The target was a phospholipase C/D domain-containing protein from Paenibacillus.

Target sequence: MPWPMVHFSVATRLLSNPSSEFLLGSLAPDSIHVRTNERIEKAKTHLMLEEGKFATDEDLKSFFEYNKHLAFSNSRFMQYLCGYIAHVYADREWTFDIYPEYELHPNGRSIYTQDVTKFEFLILRNKPETRELLSKLEAGKAFELGGLLEQEVYQYREEKIRFIKNLENEPLSDSSILTMYKLEGFINTTALGLRRLFMEWDVFSKLEEARNFS

Starting minibinder sequence: DDDDDDDDFLDFDVDDINFDDMSSEDRRELWRILYEARGDIIPALFFFDDDDDDSDDDDAERREAIREILRNGNFSPQQRQALQDILRRSQ

Predicted structure:
């Protein structure tokens, strides 16, 4: 499952200037870890139906449609909702594009954790625009969505910002399997898929142009 | 002395599969086939990073779950052929 800097990289590839609420929404589904580590609870915040299936594009559309009344009346919520959907979409795509390399690899779990942790720091260091994303993330308003409370999202945000700001958390060794080339390919493909979905739902231009928070 | 179902599907014993030699491409295709046949296994594997325990038995549990799906799975003829090719390459 991709970590926060990958989700933010998808956001900056999808949108020229992602809003604070879009960024916070793209963090939010993992905020369940503030409450519990139970896998069934994580599946619920990631919109997985009781049949053990990732959310399809139609499931994501249904989730958007269920919330669209509030989204069209509150531009901050529109941004947060679409960021939330972008996270769930990216998690699904990651599971089939990046993760299989690790699943059957010897010591795949510890190699995976080391690789994805390393790339959190590599992205922050090598993409100067990501420093301003952390400031934008701090300013974001959370909403109750996906069974998550606003406070859980804010607490999770604080934990992740603290983690990435502590350089002692960066692994000393280079990544073993994941490369920046593979990661850029994932980010590009995922952002293109999300753009297609948001254009089909007639909300992409609102995401690019919406900025009326006061 | 013959098992009726699993031996008709695969040329060899599922217990003899060498996952360590599987190529990246074959791992991705196997993963997709497993998801299509038995989606409930993937949610359990999807969230493994919630478990900070890097115990030496994690690989064994995942591999046994995959072998069980291969023994009992309901695969299309196209999936069966793809699985046989993948598994033969991984001996």
């Amino acid at each position: 499952m991709p970590w926060p800097m990958v989700h933010f990289s998808v956001a900056t590839r999808l949108l020229s200037n992602p809003s604070s609420e879009f960024l916070l929404g793209s963090l939010a589904p993992d905020s369940i870890h503030v409450r519990t580590n139970e896998r069934i609870e994580k599946a619920k915040t990631h919109l997985m139906l009781e049949e053990g299936k990732f959310a399809t594009d139609e499931d994501l559309k249904s989730f958007f449609e269920y919330n669209k009344h509030l989204a069209f009346s509150n531009s901050r919520f529109m941004q947060y909702l679409c960021g939330y959907i972008a996270h769930v979409y990216a998690d699904r795509e990651w599971t089939f594009d990046i993760y299989p390399e690790y699943e059957l690899h010897p010591n795949g779990r510890s190699i995976y954790t080391q690789d994805v942790t390393k790339f959190e720091f590599l992205i922050l260091r090598n993409k100067p625009e990501t420093r301003e994303l952390l400031s934008k993330l701090e300013a974001g308003k959370a909403f109750e969505l996906g069974g998550l409370l606003e406070q859980e999202v804010y607490q999770y945000r604080e934990e992740k910002i603290r983690f990435i700001k502590n350089l002692e958390n960066e692994p000393l060794s280079d990544s073993s399997i994941l490369t920046m080339y593979k990661l850029e390919g994932f980010i590009n493909t995922t952002a293109l898929g999300l753009r297609r979905l948001f254009m089909e739902w007639d909300v992409f231009s609102k995401l690019e142009e919406a900025r009326n928070f006061s | 002395d013959d098992d009726d179902d699993d031996d008709d599907f695969l040329d060899f014993d599922v217990d003899d599969i060498n996952f360590d030699d599987m190529s990246s491409e074959d791992r991705r295709e196997l993963w997709r086939i497993l998801y299509e046949a038995r989606g409930d296994i993937i949610p359990a594997l999807f969230f493994f990073d919630d478990d900070d325990d890097d115990s030496d038995d994690d690989d064994a549990e995942r591999r046994e779950a995959i072998r069980e799906i291969l023994r009992n799975g309901n695969f299309s003829p196209q999936q069966r052929q793809a699985l046989q090719d993948i598994l033969r390459r991984s001996q």

All structures and binding outcomes here are model predictions, and experiments might show something different.

## Candidate 1

With Arg27 to Lys, the binder was predicted to grip the target more tightly. The arginine, in binder helix 2, had rested against target Leu104. Lysine kept that contact and added a salt bridge to target Glu101, which probably outweighed the loss of binder Ile66's contact with Leu104. This candidate became the baseline, the design on which further swaps were made.

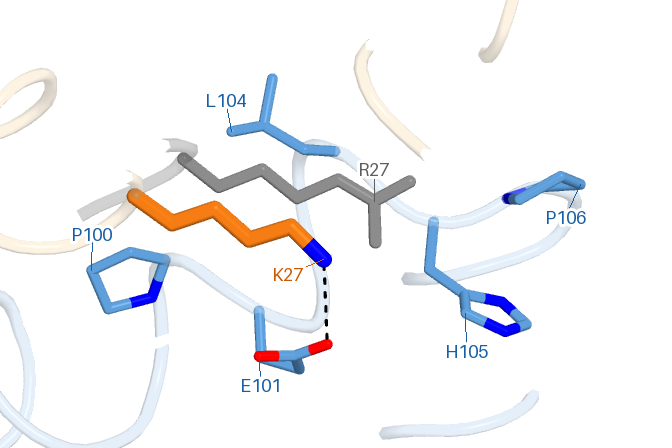
Arg27 to Lys near target Glu101 and Leu104, with the old side chain in gray, the new one in orange and target residues in blue. Each close-up shows one of several predicted models, with close polar atoms joined by dashes; the text follows the consensus of the predictions, so the two can differ.

## Candidate 2

Trp31 to Phe and Asp59 to Tyr were assessed together, and the verdict was a predicted gain. In binder helix 2, the smaller ring stayed on target Pro100 and Glu103 but left Phe96 and Tyr99. In helix 4, Tyr59 lay along target Leu104, His105 and Pro106, and hydrogen-bonded to the backbone of Leu104 where aspartate had bonded to that of Asn107. Either ring may have fitted better, and both were carried forward.

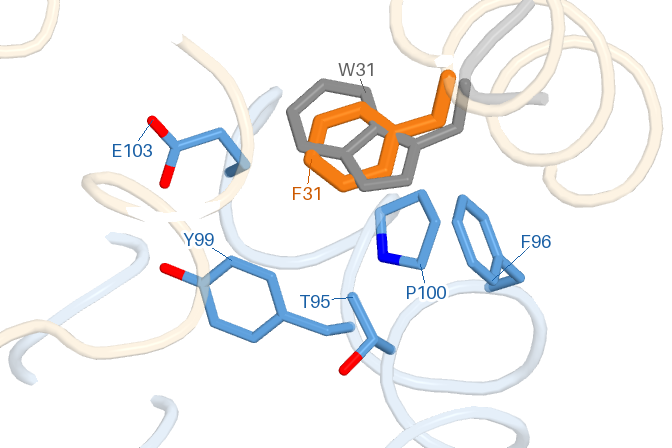
Trp31 to Phe near target Phe96, Tyr99, Pro100 and Glu103.

## Candidate 3

For Lys27 to Asn with Arg62 to Val, predicted binding was greatly weakened relative to the baseline. The shorter Asn27 no longer reached target Glu101. In binder helix 4, valine still touched target Glu103 but could not replace arginine's salt bridge to it or the hydrogen bonds to the target backbone. The binder also shifted. Removing positive charge beside these glutamates was a plausible cause, and neither swap was kept.

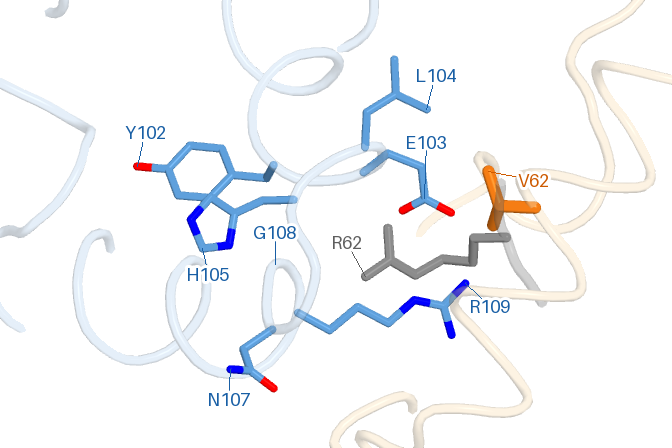
Arg62 to Val near target Glu103, His105 and Arg109.

## Candidate 4

Phe31 to Trp, Leu45 to Met, Phe46 to Glu and Tyr59 to Arg were together expected to lower affinity sharply. Trp31 regained target Phe96, while Arg59 exchanged some of tyrosine's packing for different backbone hydrogen bonds. In binder helix 3, Met45 lost target Glu103, and Glu46 left target Thr95 for Tyr99 and Tyr112. Putting a charge in place of an aromatic ring may have been costly, but no swap was isolated. The baseline stood.

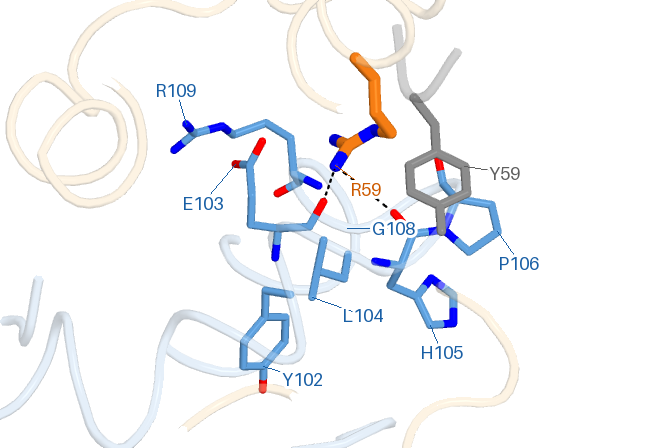
Tyr59 to Arg near target Glu103, His105 and Pro106.

## Candidate 5

The binder was modified through Pro43 to Thr, Leu45 to Phe, Phe48 to Tyr and Tyr59 to Asp, and its computed affinity held steady. Thr43 added contact with target Phe54, and Phe45 met target Tyr99 instead of Glu103. Tyr48 largely withdrew from the target, and Asp59 gave up target Leu104 and His105. Gains and losses may have cancelled, and none of the swaps was retained.

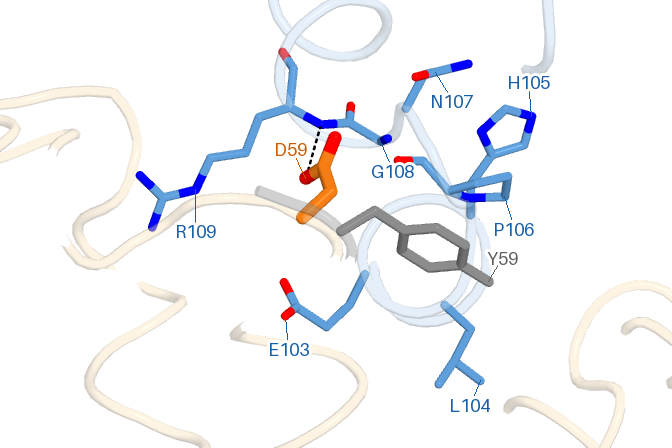
Tyr59 to Asp near target Leu104, Pro106 and Asn107.

## Candidate 6

The form carrying Phe48 to Gly and Asp49 to Ala was predicted to grip the target about as tightly as the baseline. Removing the ring from binder helix 3 ended its contacts with target Tyr99, Arg109 and Tyr112. However, Ala49 reached Tyr112 where aspartate had made no lasting contact, and binder Phe47 gained target Ala43, perhaps in compensation. The baseline was unchanged.

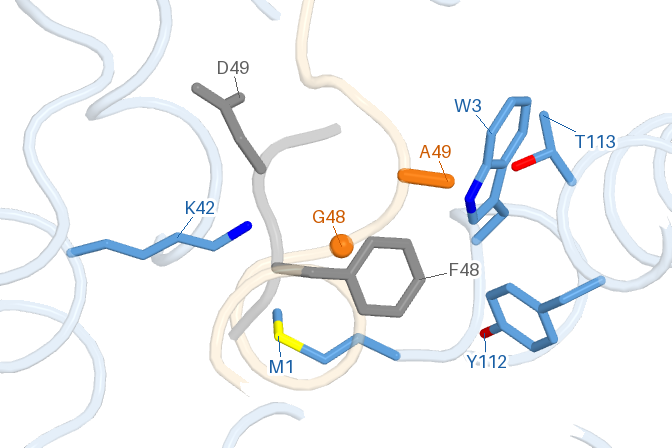
Asp49 to Ala and Phe48 to Gly near target Lys42 and Tyr112, with the old binder overlaid on the new pose.

## Candidate 7

Pro43 to Val, Phe48 to Gly, Asp49 to Ala and Asp50 to Glu, all in binder helix 3, returned a predicted gain. Proline had touched only target Gly52, whereas valine also reached the hydrophobic Met48 and Phe54. The binder shifted, with Ala49 settling against target Tyr99, Arg109 and Tyr112, and Glu50 hydrogen-bonding to the backbone of target Met1. Because the swaps at 48 and 49 had been neutral as a pair, the gain probably required Val43, Glu50 or both. All four entered the baseline.

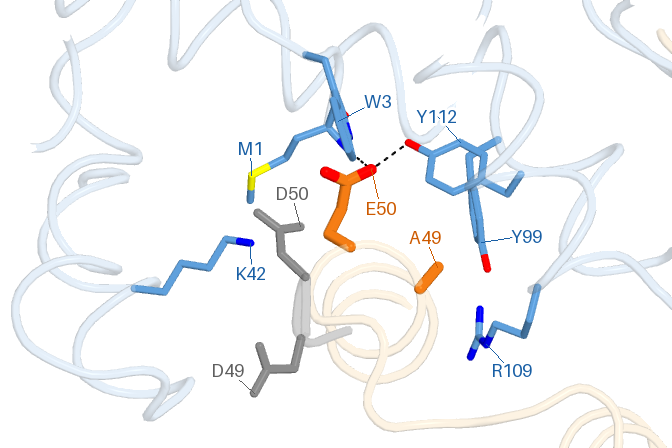
Asp50 to Glu and Asp49 to Ala near target Met1, Tyr99, Arg109 and Tyr112, with the old binder overlaid on the new pose.

## Candidate 8

With Phe31 to Leu, Tyr35 to Phe, Leu45 to Met and Ala49 to Leu, modelled binding was much weaker than the baseline. Leu31 lost target Tyr99, and Phe35, lacking a hydroxyl, lost the hydrogen bond to the backbone of target Phe54. Met45 preserved leucine's contacts, but Leu49 held none of alanine's, possibly because it was too large for the site. Any of these losses could have contributed, and the set was discarded.

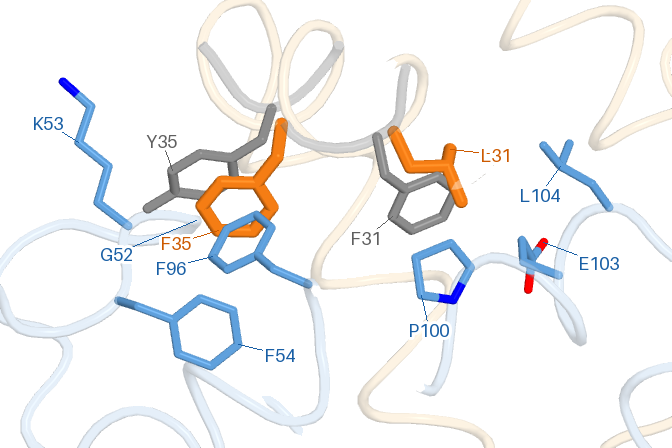
Phe31 to Leu and Tyr35 to Phe near target Phe54, Phe96 and Pro100.

## Candidate 9

Leu45 to Arg and Tyr59 to Asp were expected to leave affinity essentially intact. Arg45 formed a salt bridge with target Glu103, but its backbone no longer hydrogen-bonded to target Arg109. Asp59 touched target Pro106 and Asn107 and released Leu104 and His105. Together with candidate 5, this suggested that tyrosine at binder position 59 was not essential. Neither swap was adopted.

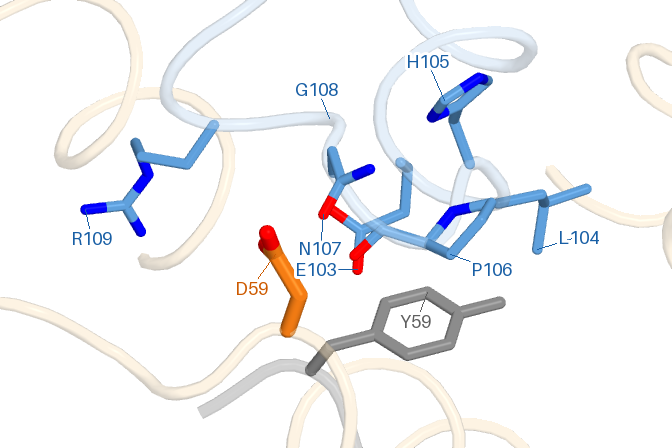
Tyr59 to Asp near target His105, Pro106 and Asn107.

## Candidate 10

When the binder received Arg32 to Ile, Leu45 to Met, Phe46 to Val and Arg62 to Glu, its predicted affinity fell. Ile32 and Met45 kept the existing contacts. The smaller Val46 held target Thr95 and Tyr99 but lost Met1 and Trp94, while Glu62 formed a salt bridge with target Arg109 in place of arginine's with Glu103. Reduced packing or the charge reversal could have been responsible. The baseline was retained.

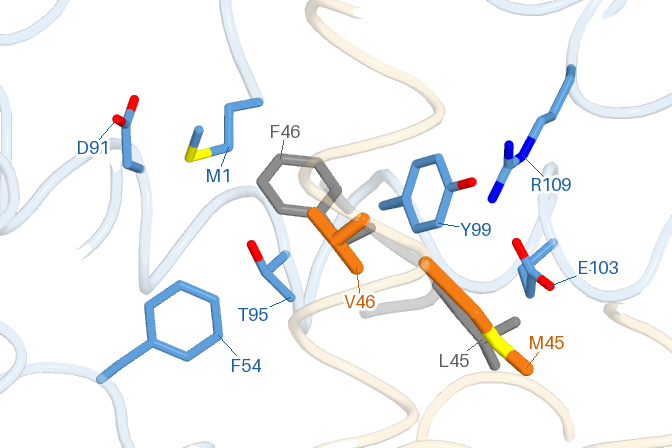
Phe46 to Val and Leu45 to Met near target Thr95, Tyr99, Glu103 and Arg109.

## Candidate 11

With Asp20 to Leu and Asp53 to Trp, both in binder loops, the modelled grip was about as tight as before. Leu20 added target His105 to an existing contact with Pro106, and binder position 53 stayed clear of the target with either side chain. The extra hydrophobic surface apparently found little use, and the swaps were dropped.

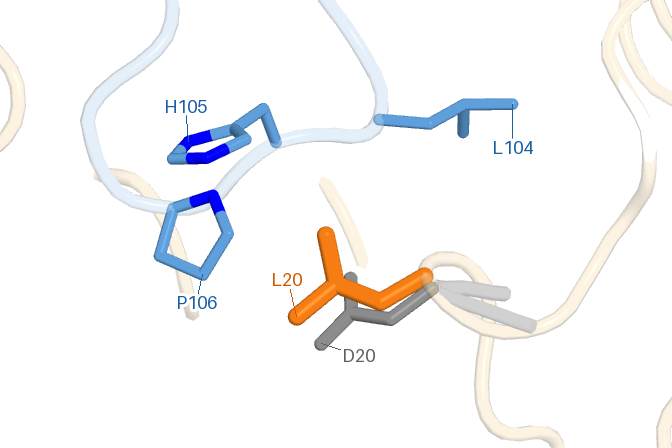
Asp20 to Leu near target Leu104, His105 and Pro106.

## Candidate 12

For Leu30 to Lys with Phe46 to Asp, the verdict was a predicted loss. In binder helix 2, Leu30 had only grazed target Leu104, and lysine gained a salt bridge to target Glu103. Asp46 hydrogen-bonded to target Thr95 but lost Met1 and Trp94. As in candidates 4 and 10, removing binder Phe46 accompanied a decline, suggesting that the site favored a large nonpolar ring, although it was never changed alone. Neither swap was kept.

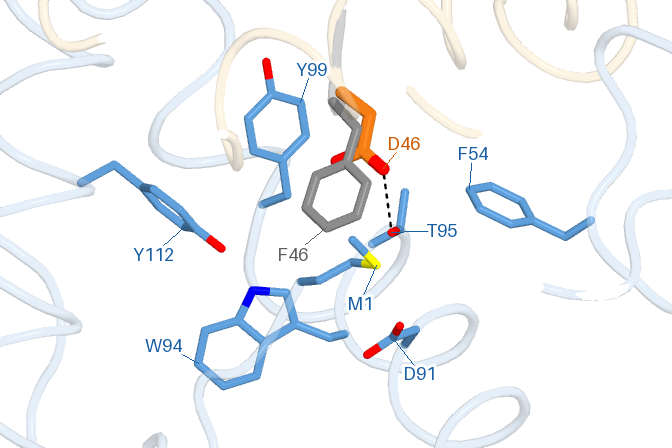
Phe46 to Asp near target Met1, Trp94, Thr95 and Tyr99.

## Candidate 13

Asp3 to Asn left predicted binding essentially unchanged relative to the baseline. Neither side chain at this position in binder helix 1 made a lasting contact with the target, so removing the charge presumably had little effect on the interface. The swap was not carried forward.

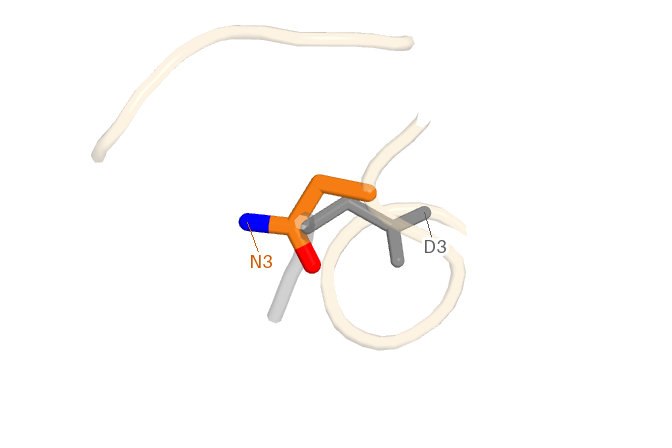
Asp3 to Asn, with no target residue near enough to be shown.

## Candidate 14

Arg32 to Trp and Gly39 to Gln were expected to lower affinity substantially. In binder helix 2, Trp32 lay against target Phe96 as arginine had, and in helix 3, Gln39 only brushed target Gly52 and Lys53. Elsewhere, binder Phe31 lost target Tyr99, and binder Asp56 lost a hydrogen bond to the backbone of target Gly108. These modest changes did not explain so large a drop. The baseline stood.

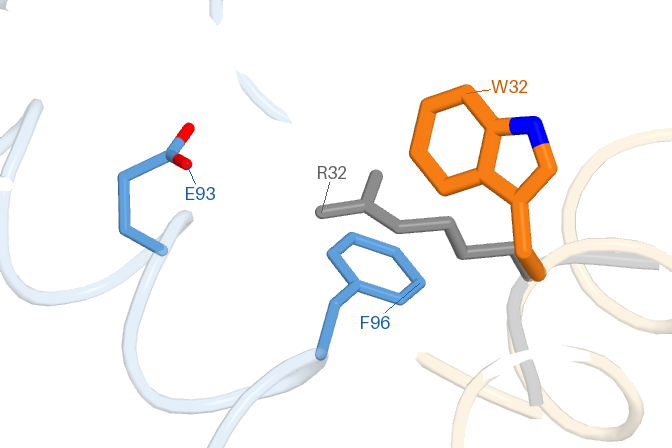
Arg32 to Trp near target Glu93 and Phe96.

## Candidate 15

The binder was modified through Tyr35 to Leu alone, and its computed affinity fell steeply. From binder helix 2, tyrosine had contacted target Phe54 and Phe96 and hydrogen-bonded to the Phe54 backbone. Leucine, shorter and without a hydroxyl, touched target Thr95 and Phe96 but lost Phe54 entirely. Candidate 8 had kept a ring here and lost the same hydrogen bond, so the hydroxyl may have mattered as well as the packing. Tyr35 stayed.

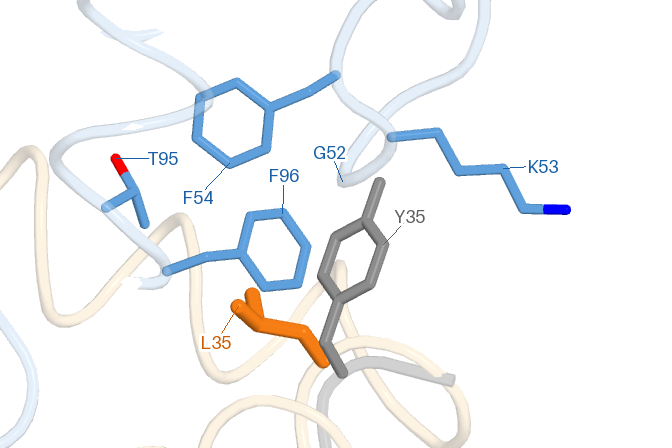
Tyr35 to Leu near target Phe54, Thr95 and Phe96.

## Candidate 16

The Arg62 to Glu form of the binder was predicted to grip the target less tightly. Arginine had formed a salt bridge with target Glu103 despite lying near the positive target Arg109, whereas glutamate put a like charge beside Glu103. Candidates 3 and 10 had also lost this bridge, making its loss the most consistent explanation. Arg62 was retained.

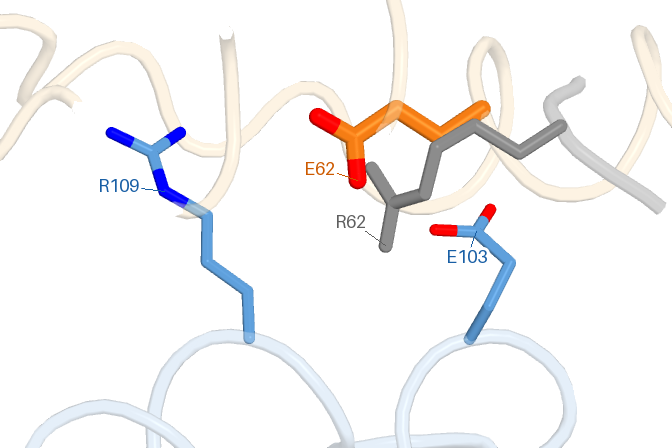
Arg62 to Glu near target Glu103 and Arg109.

## Candidate 17

Gly39 to Pro and Asp52 to Glu together returned a predicted gain. Glycine had scarcely reached target Gly52, whereas Pro39 rested against target Lys53, and the neighboring binder Asp40 gained a backbone-to-backbone hydrogen bond with Gly52. In the binder loop, the longer Glu52 hydrogen-bonded to target Thr113, which aspartate had only grazed. Proline's rigidity and glutamate's reach could each have helped, and both swaps were kept.

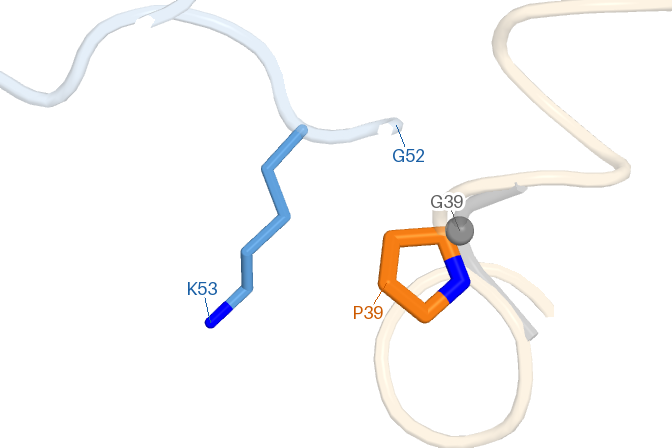
Gly39 to Pro near target Gly52 and Lys53.

## Final design

Candidate 17 was the best design overall and was predicted to bind far better than the start. It carried Arg27 to Lys, Trp31 to Phe, Gly39 to Pro, Pro43 to Val, Phe48 to Gly, Asp49 to Ala, Asp50 to Glu, Asp52 to Glu and Asp59 to Tyr.

Final sequence: DDDDDDDDFLDFDVDDINFDDMSSEDKRELFRILYEARPDIIVALFFGAEDEDDSDDDYAERREAIREILRNGNFSPQQRQALQDILRRSQ

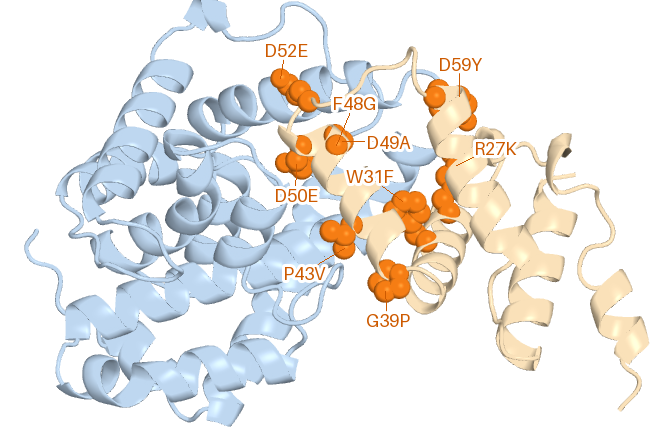
The final complex, with the target in pale blue, the binder in pale orange and side chains that differ from the start as orange spheres.

## What the predictions favored

Single swaps gave the clearest evidence. The predictions favored lysine at binder position 27 beside target Glu101 and Leu104, tyrosine at 35 spanning target Phe54 and Phe96, and arginine at 62 paired with target Glu103.

Combined swaps pointed less firmly to phenylalanine at binder positions 31 and 46, against the target helix that includes Trp94, Tyr99 and Pro100. They also favored compact nonpolar residues: Pro39 and Val43 on the target loop around Lys53, and Ala49 against target Tyr99 and Tyr112. Binder Glu50 and Glu52 ended up hydrogen-bonded to target Tyr112 and Thr113, respectively. Binder positions 3, 20, 48, 53 and 59 appeared more tolerant.

The predictions argued against replacing binder Tyr35, removing the positive charges that faced the target's glutamates, or placing small or acidic residues at binder position 46. Added bulk at binder positions 32 and 49 also accompanied large predicted losses, although only in combination with other swaps.